Changing a minibinder against an E2 ubiquitin-conjugating enzyme

The target is a eukaryotic E2 ubiquitin-conjugating enzyme: MSTPARRRLMRDFKRLQEDPPAGVSGAPSENNIMVWNAVIFGPEGTPFEDGTFKLTIEFTEEYPNKPPTVRFISKMFHPNVYADGSICLDILQNRWSPTYDVSSILTSIQSLLDEPNPNSPANSQAAQLYQENKREYEKRVSAIVEQSWCDC

The starting binder is: QRSREEVRREILLEFAKSRVPAFPQLIEELKNDGDEDEADDFRELFRRFLRRVARSGNRELYEAARAFLRA

The predicted pose of the binder on its target:
């Protein structure tokens, strides 16, 4: 018998199929609806443009009452993304709401790429460059965008 | 060097391929729960997905998806 978390994840999957948001995609991993693979394409007109960033989303049986754990698998250079790929984003932490679903999580992370939060620095070098040397910041981001195209 | 469009297509194909086994697995779980109505909804979503794949002309994805339809 499917658990409440599994039934909610089926609804999240259904929404992604029926109403796919632009520039993001996600699906359960093979044989495990509690772990998803996702991709976020960097938004047009941003330093992340055309970047192809892979993520994992890990759910517990307390979903949607508790947030999932979301982590970039692709190498990332962003003020709010830790070196291990974890994400400093309020809706994944203290501002979580059970009304958020996989679609809204992915679109929120996509928006974070172009709207770094100065109050949640996870990568101090990226945060410093973002504030003090945008040219160098954009060079570092461009390198990560190119690296995202090579999945070696 | 591969074009950005080729890389984007390759990644989208990878994620489309991951959807192919997800539909049958979820349909079977819903049937095992006794929720035939929701299983039918997911079956129709799978058919819509296959029609989109067929219209896209992506032969590799279509063949992969079609194999799961018969299972």
């Amino acid at each position: 018998m499917s658990t409440p978390a599994r039934r909610r994840l089926m609804r999240d999957f259904k929404r992604l199929q029926e109403d796919p948001p632009a520039g993001v995609s996600g699906a359960p991993s093979e044989n495990n609806i509690m772990v998803w693979n996702a991709v976020i394409f960097g938004p047009e007109g941003t330093p992340f443009e055309d970047g192809t960033f892979k993520l994992t989303i890990e759910f517990t049986e307390e979903y949607p009452n508790k947030p999932p754990t979301v982590r970039f698998i692709s190498k990332m250079f962003h003020p709010n993304v830790y070196a291990d790929g974890s994400i400093c984003l309020d809706i994944l932490q203290n501002r979580w709401s059970p009304t958020y679903d996989v679609s809204s999580i992915l679109t929120s992370i996509q928006s974070l790429l172009d709207e770094p939060n100065p109050n949640s620095p996870a990568n101090s070098q990226a945060a410093q460059l973002y504030q003090e040397n945008k040219r160098e910041y954009e060079k570092r981001v461009s390198a990560i965008v190119e690296q995202s195209w090579c999945d070696c | 060097q591969r074009s950005r469009e080729e890389v984007r297509r390759e990644i989208l194909l990878e994620f489309a391929k991951s959807r192919v086994p997800a539909f049958p697995q979820l349909i079977e779980e819903l049937k095992n729960d006794g929720d035939e109505d929701e299983a039918d909804d997911f079956r129709e979503l799978f058919r819509r997905f296959l029609r989109r794949v067929a219209r896209s002309g992506n032969r590799e994805l279509y063949e992969a998806a079609r194999a799961f339809l018969r299972a």

All structures and binding effects here are computed, and only experiments could confirm them.

What does I11L/D35L/E38F do to the starting binder? It is predicted to be severely damaging, leaving no reliable bound structure. I11 in the first helix rested on target V39 and T52, while D35 in a loop and E38 in the second helix formed salt bridges with target R7 and K14. Replacing both acids with hydrophobic residues may be costly, but no single change can be blamed.

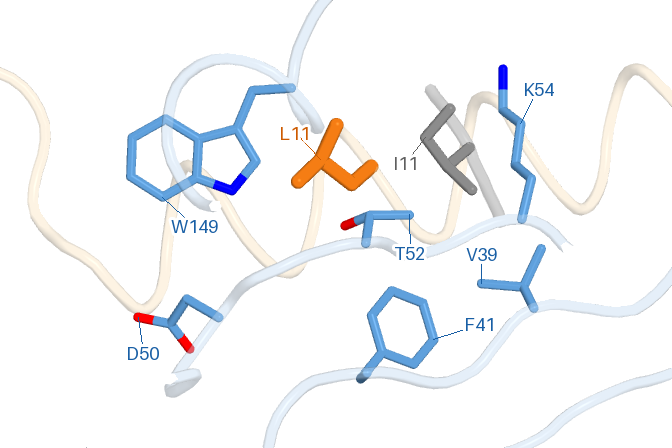
I11L near target V39, T52 and K54, with the old side chain gray, the new one orange and target residues blue. These views use one predicted model apiece and draw its polar contacts as dashes; the description keeps to bonds found in a majority of the models.

How does F15A/L30G/D41A fare? It is predicted to be very damaging, with no credible placement on the target. F15 covered target strand residues N37, A38 and V39, L30 met target R7 and M10, and D41 paired with target K14. Smaller side chains presumably give up both packing and charge pairing. The starting design remains the current lead.

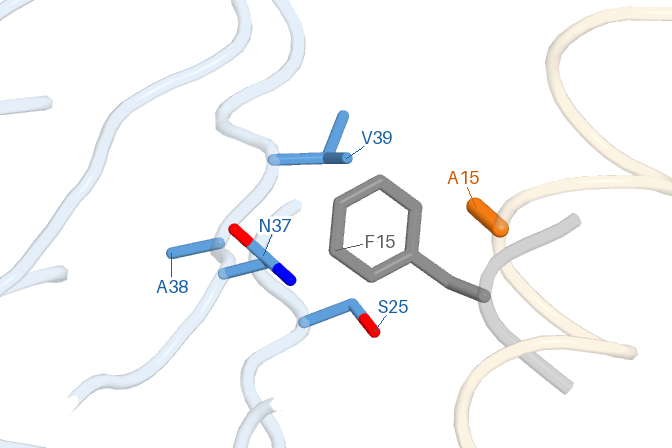
F15A near target N37, A38 and V39.

What about E29G alone? This is predicted to be highly damaging, and the binding arrangement becomes uncertain. In the first helix, E29 hydrogen bonded to target S2, lay against M10 and formed a salt bridge with R6. Glycine has no side chain for these jobs and may also loosen the helix.

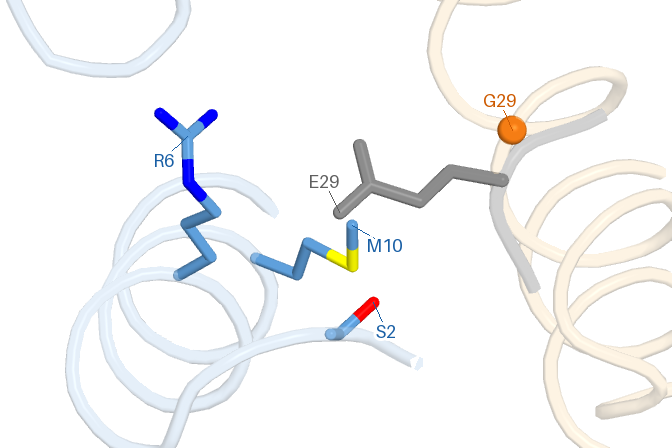
E29G near target S2, R6 and M10.

What follows from E38T? The change is predicted to be tolerated, though it is not carried forward. The salt bridge to target K14 disappears, threonine only grazes target R7, and binder L30 loses contact with R7. The bridge seems dispensable, perhaps because binder D41 also pairs with K14.

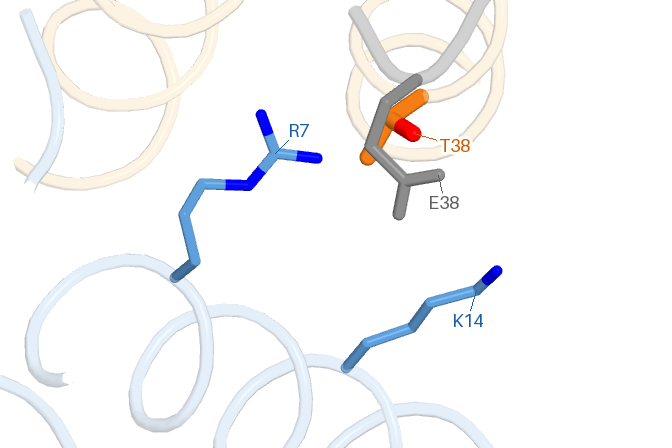
E38T near target R7 and K14.

How does R4P affect the design? It is predicted to be advantageous and becomes the current lead. Proline gives up arginine's salt bridge with target D50 but still sits against D50 and W149. Binder V7 gains contact with target T52, and binder F15 with target S25. Proline often suits a helix's first turn, so it may steady this end of the binder.

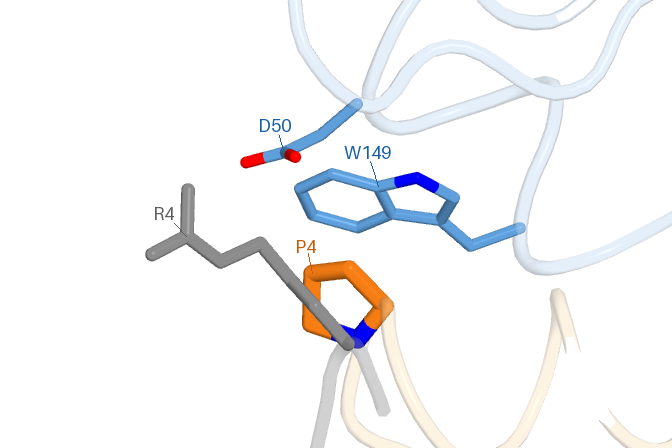
R4P near target D50 and W149.

What happens when R8T/E14F/N32I is added? The design is predicted to be severely damaging, with no dependable complex. R8 lay against target F41, E14 formed a salt bridge with target K54, and N32 had no lasting target contact. Threonine's shorter reach or the lost charge pair could be responsible.

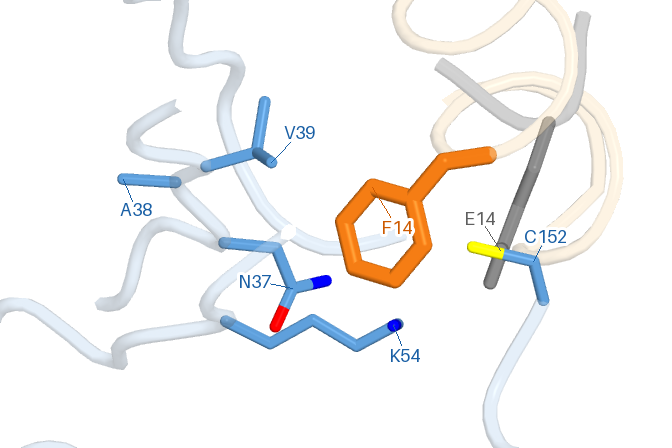
E14F near target N37, V39 and K54.

And I11K/R19A/L45K? These changes are predicted to be very damaging, and the binder finds no convincing position. I11 touched target V39 and K54, while L45 touched target K14 and E18, so each new lysine risks repulsion from a target lysine. R19 lay on target F13 and A27 and hydrogen bonded to Q17, S25 and the G26 backbone, all probably beyond alanine's reach. Their separate effects are unknown.

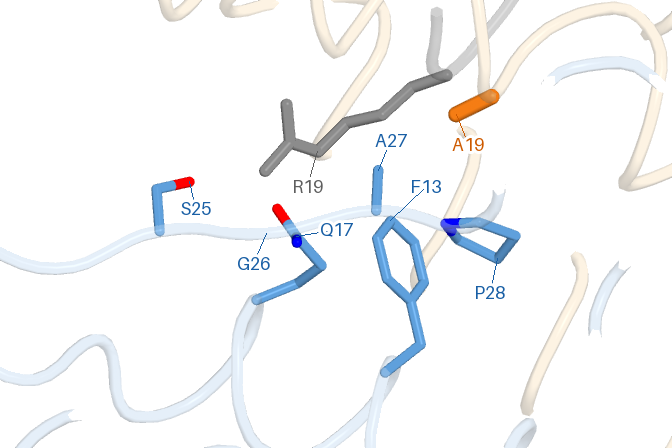
R19A near target F13, Q17, S25 and G26.

What does L30K do by itself? It is predicted to be highly damaging, leaving the complex in doubt. Leucine in the first helix nestled against target R7 and M10. Lysine probably fits this patch poorly, bringing positive charge beside an arginine and a hydrophobic methionine.

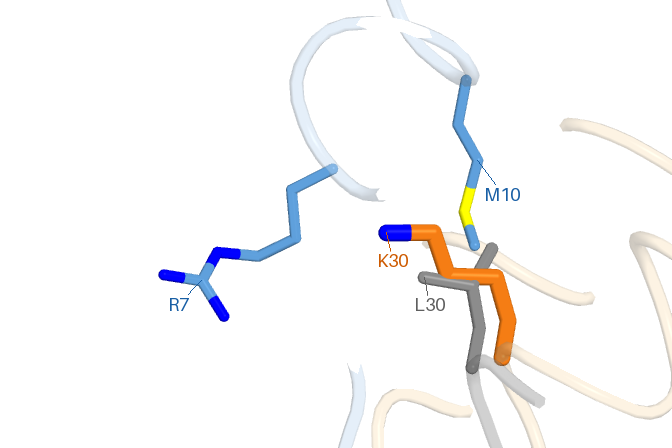
L30K near target R7 and M10.

How does L45F play out in the second helix? It is predicted to be severely damaging. Leucine touched target K14 and E18, and the ring also reaches F13 and Q17, but the binder shifts. Despite new contacts, including a salt bridge from binder E38 to target R11, binder R2 and P4 let go of target W149, and P4 leaves D50. The extra bulk may pry the far end loose.

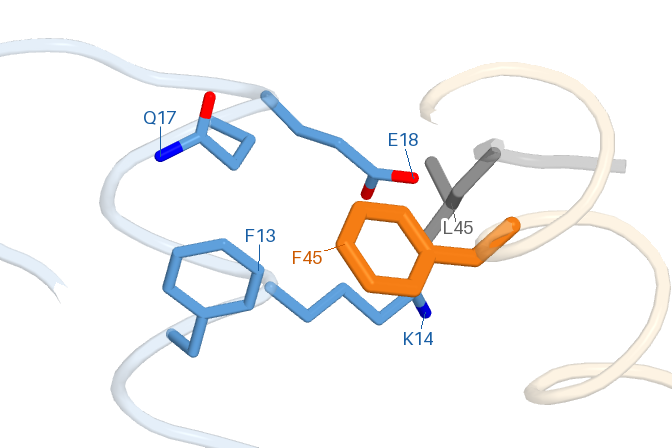
L45F near target F13, K14, Q17 and E18.

What comes of R2K/F23W/E29D? Although each change is conservative, the set is predicted to be very damaging and yields no trustworthy complex. R2 hydrogen bonded to the target W149 backbone, F23 met target F13 and Q17, and E29 engaged target S2, R6 and M10. Tryptophan may be too large or aspartate too short, but neither is tested alone.

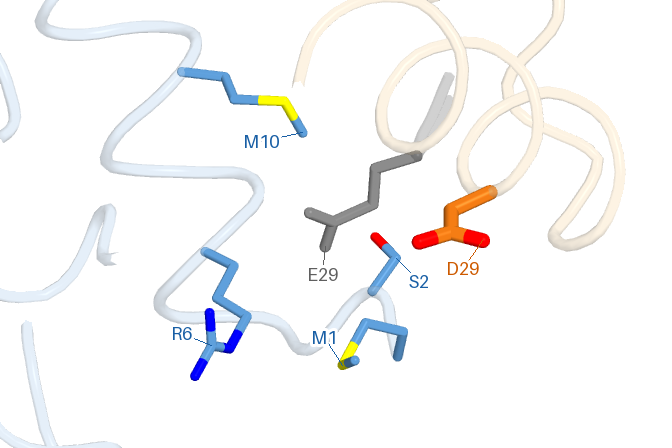
E29D near target S2, R6 and M10.

Where does S18L take the design? It is predicted to be advantageous and joins R4P in the current lead. Serine in the first helix only skimmed target A27 and P28, whereas leucine settles against A27. The larger hydrophobic side chain plausibly fills unused space over this strand.

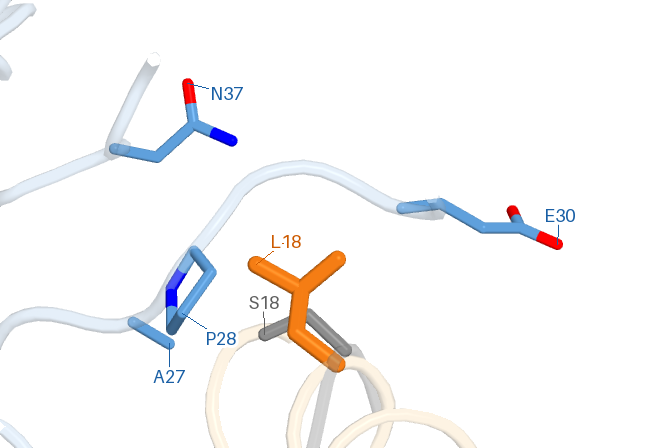
S18L near target A27, P28 and N37.

What is the effect of R8L/L26V/D33V? It is predicted to be highly damaging, with no clear binding mode. R8 touched target F41, and L26 sat among target M10, F13 and I33. D33 hydrogen bonded to the side chain and backbone of target S2 and paired with R7. Valine cannot supply those polar bonds and is a poor helix former, though the three effects cannot be separated.

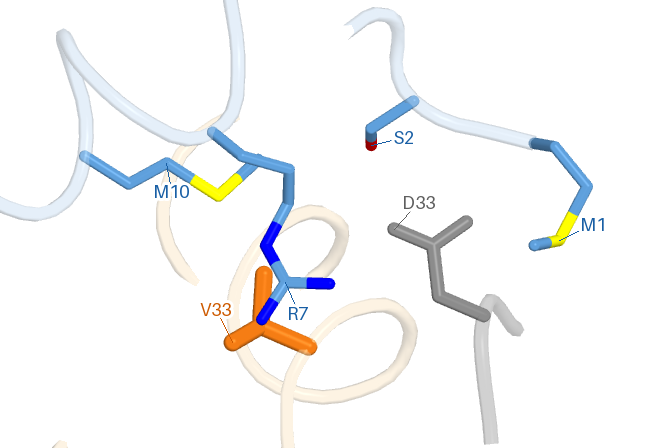
D33V near target M1, S2 and R7, with the variant laid onto the earlier design's pose.

How does R19F turn out? It is predicted to be severely damaging, and no reliable complex emerges. Arginine in the first helix rested on target F13 and hydrogen bonded to Q17, S25 and the G26 backbone. Phenylalanine cannot make those bonds, and its broad, rigid ring may not fit the space.

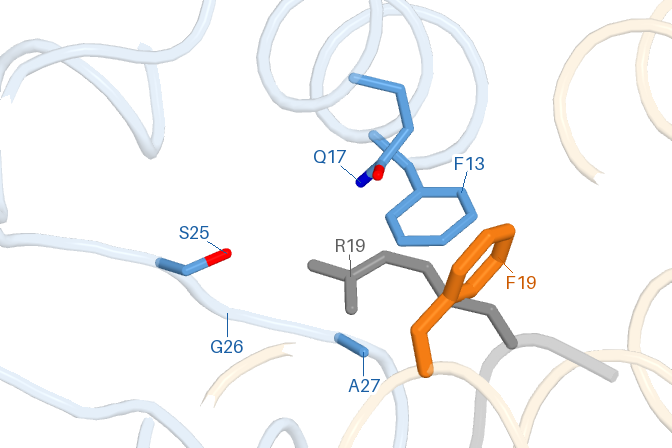
R19F near target F13, Q17, S25 and G26.

What about F42M in the second helix? It is predicted to be tolerated, and the current lead stays unchanged. The ring touched target M10, F13 and K14, while methionine keeps only F13. Binder L30 also loses target R7, but new contacts from binder A22 to target F13 and binder D41 to target K14 may compensate.

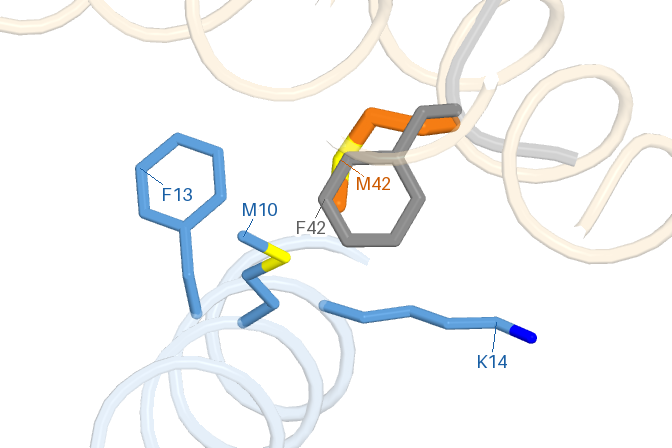
F42M near target M10, F13 and K14.

How does E38Q compare? It is predicted to be tolerated and is not kept. Glutamine trades the salt bridge to target K14 for glancing contact with R7 and K14, and binder I11 loses target K54. As with threonine, a neutral polar residue seems sufficient here.

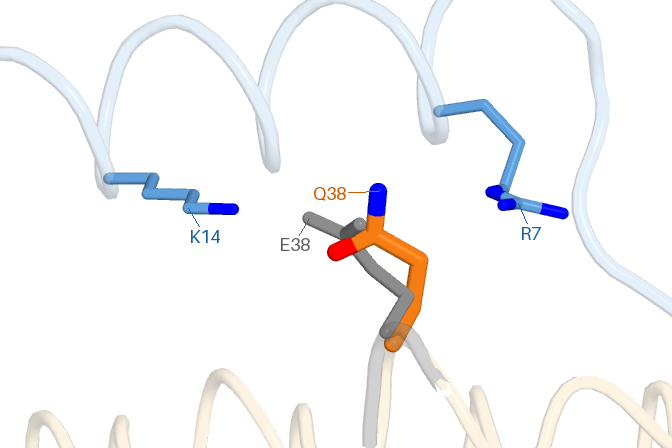
E38Q near target R7 and K14.

What does F23Y do in the first helix? It is predicted to be damaging, though less so than the earlier setbacks. Both rings touch target F13 and Q17. However, binder R19 and Q25 lose hydrogen bonds to the target G26 backbone and N31 respectively, and binder I11 loses target K54. The added hydroxyl may nudge the helix out of place.

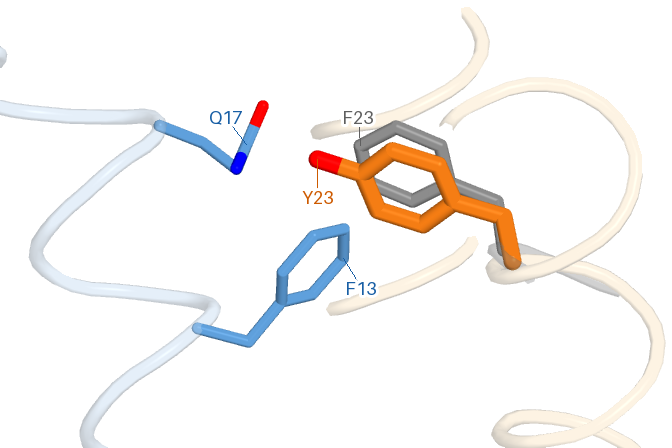
F23Y near target F13 and Q17.

And what of R2K/V7A/R19I? Together they are predicted to be advantageous and become the current lead. K2 loses the hydrogen bond to the target W149 backbone, and A7 keeps W149 but gives up T52 and C152. I19 drops arginine's hydrogen bonds, keeps target F13 and adds A27. Binder F15 also gains A27, while binder I11 exchanges target T52 and C152 for F41. No change earns sole credit, but position 19 evidently can do without its hydrogen bonds, suggesting that phenylalanine's problem was shape.

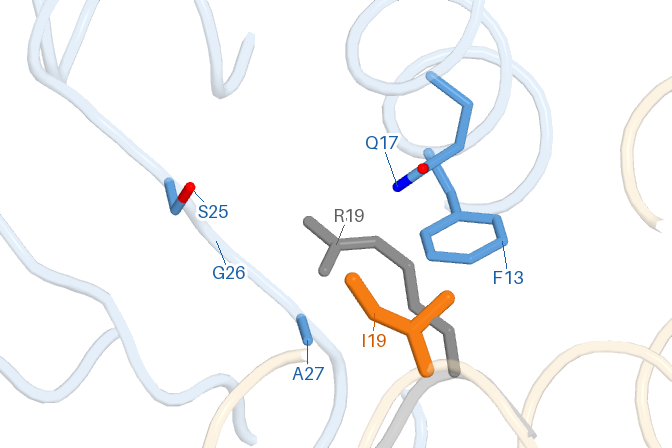
R19I near target F13, Q17, S25 and A27.

The best design carries R2K/R4P/V7A/S18L/R19I and is predicted to be far better than the start, with a confidently modelled interface: QKSPEEARREILLEFAKLIVPAFPQLIEELKNDGDEDEADDFRELFRRFLRRVARSGNRELYEAARAFLRA

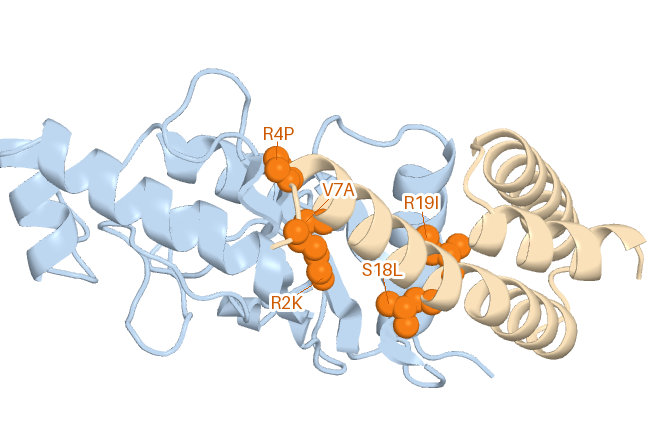
The final complex, with the target pale blue, the binder pale orange and side chains that differ from the start as orange spheres.

So what does this target want from a binder? The predictions favor a hydrophobic face along its strands: binder I11, L12 and F15 over target V39, F41 and their neighbors, with L18 and I19 at target A27. Proline suits binder position 4, beside target D50 and W149. Against the target's first helix, they favor phenylalanine at binder position 23 and leucine at 30 and 45, alongside L26. Binder E29 and D33 supply acidic groups for target S2, R6 and R7, and binder E14 pairs with target K54, though among these acids only E29 is changed alone.

There is some freedom at binder position 38, where neutral polar residues serve, and at 42, where methionine does. The predictions argue against glycine at 29, lysine at 30, tyrosine at 23, and phenylalanine at 19 or 45. They appear to favor side chains that fit the available space over those that simply touch more of the target.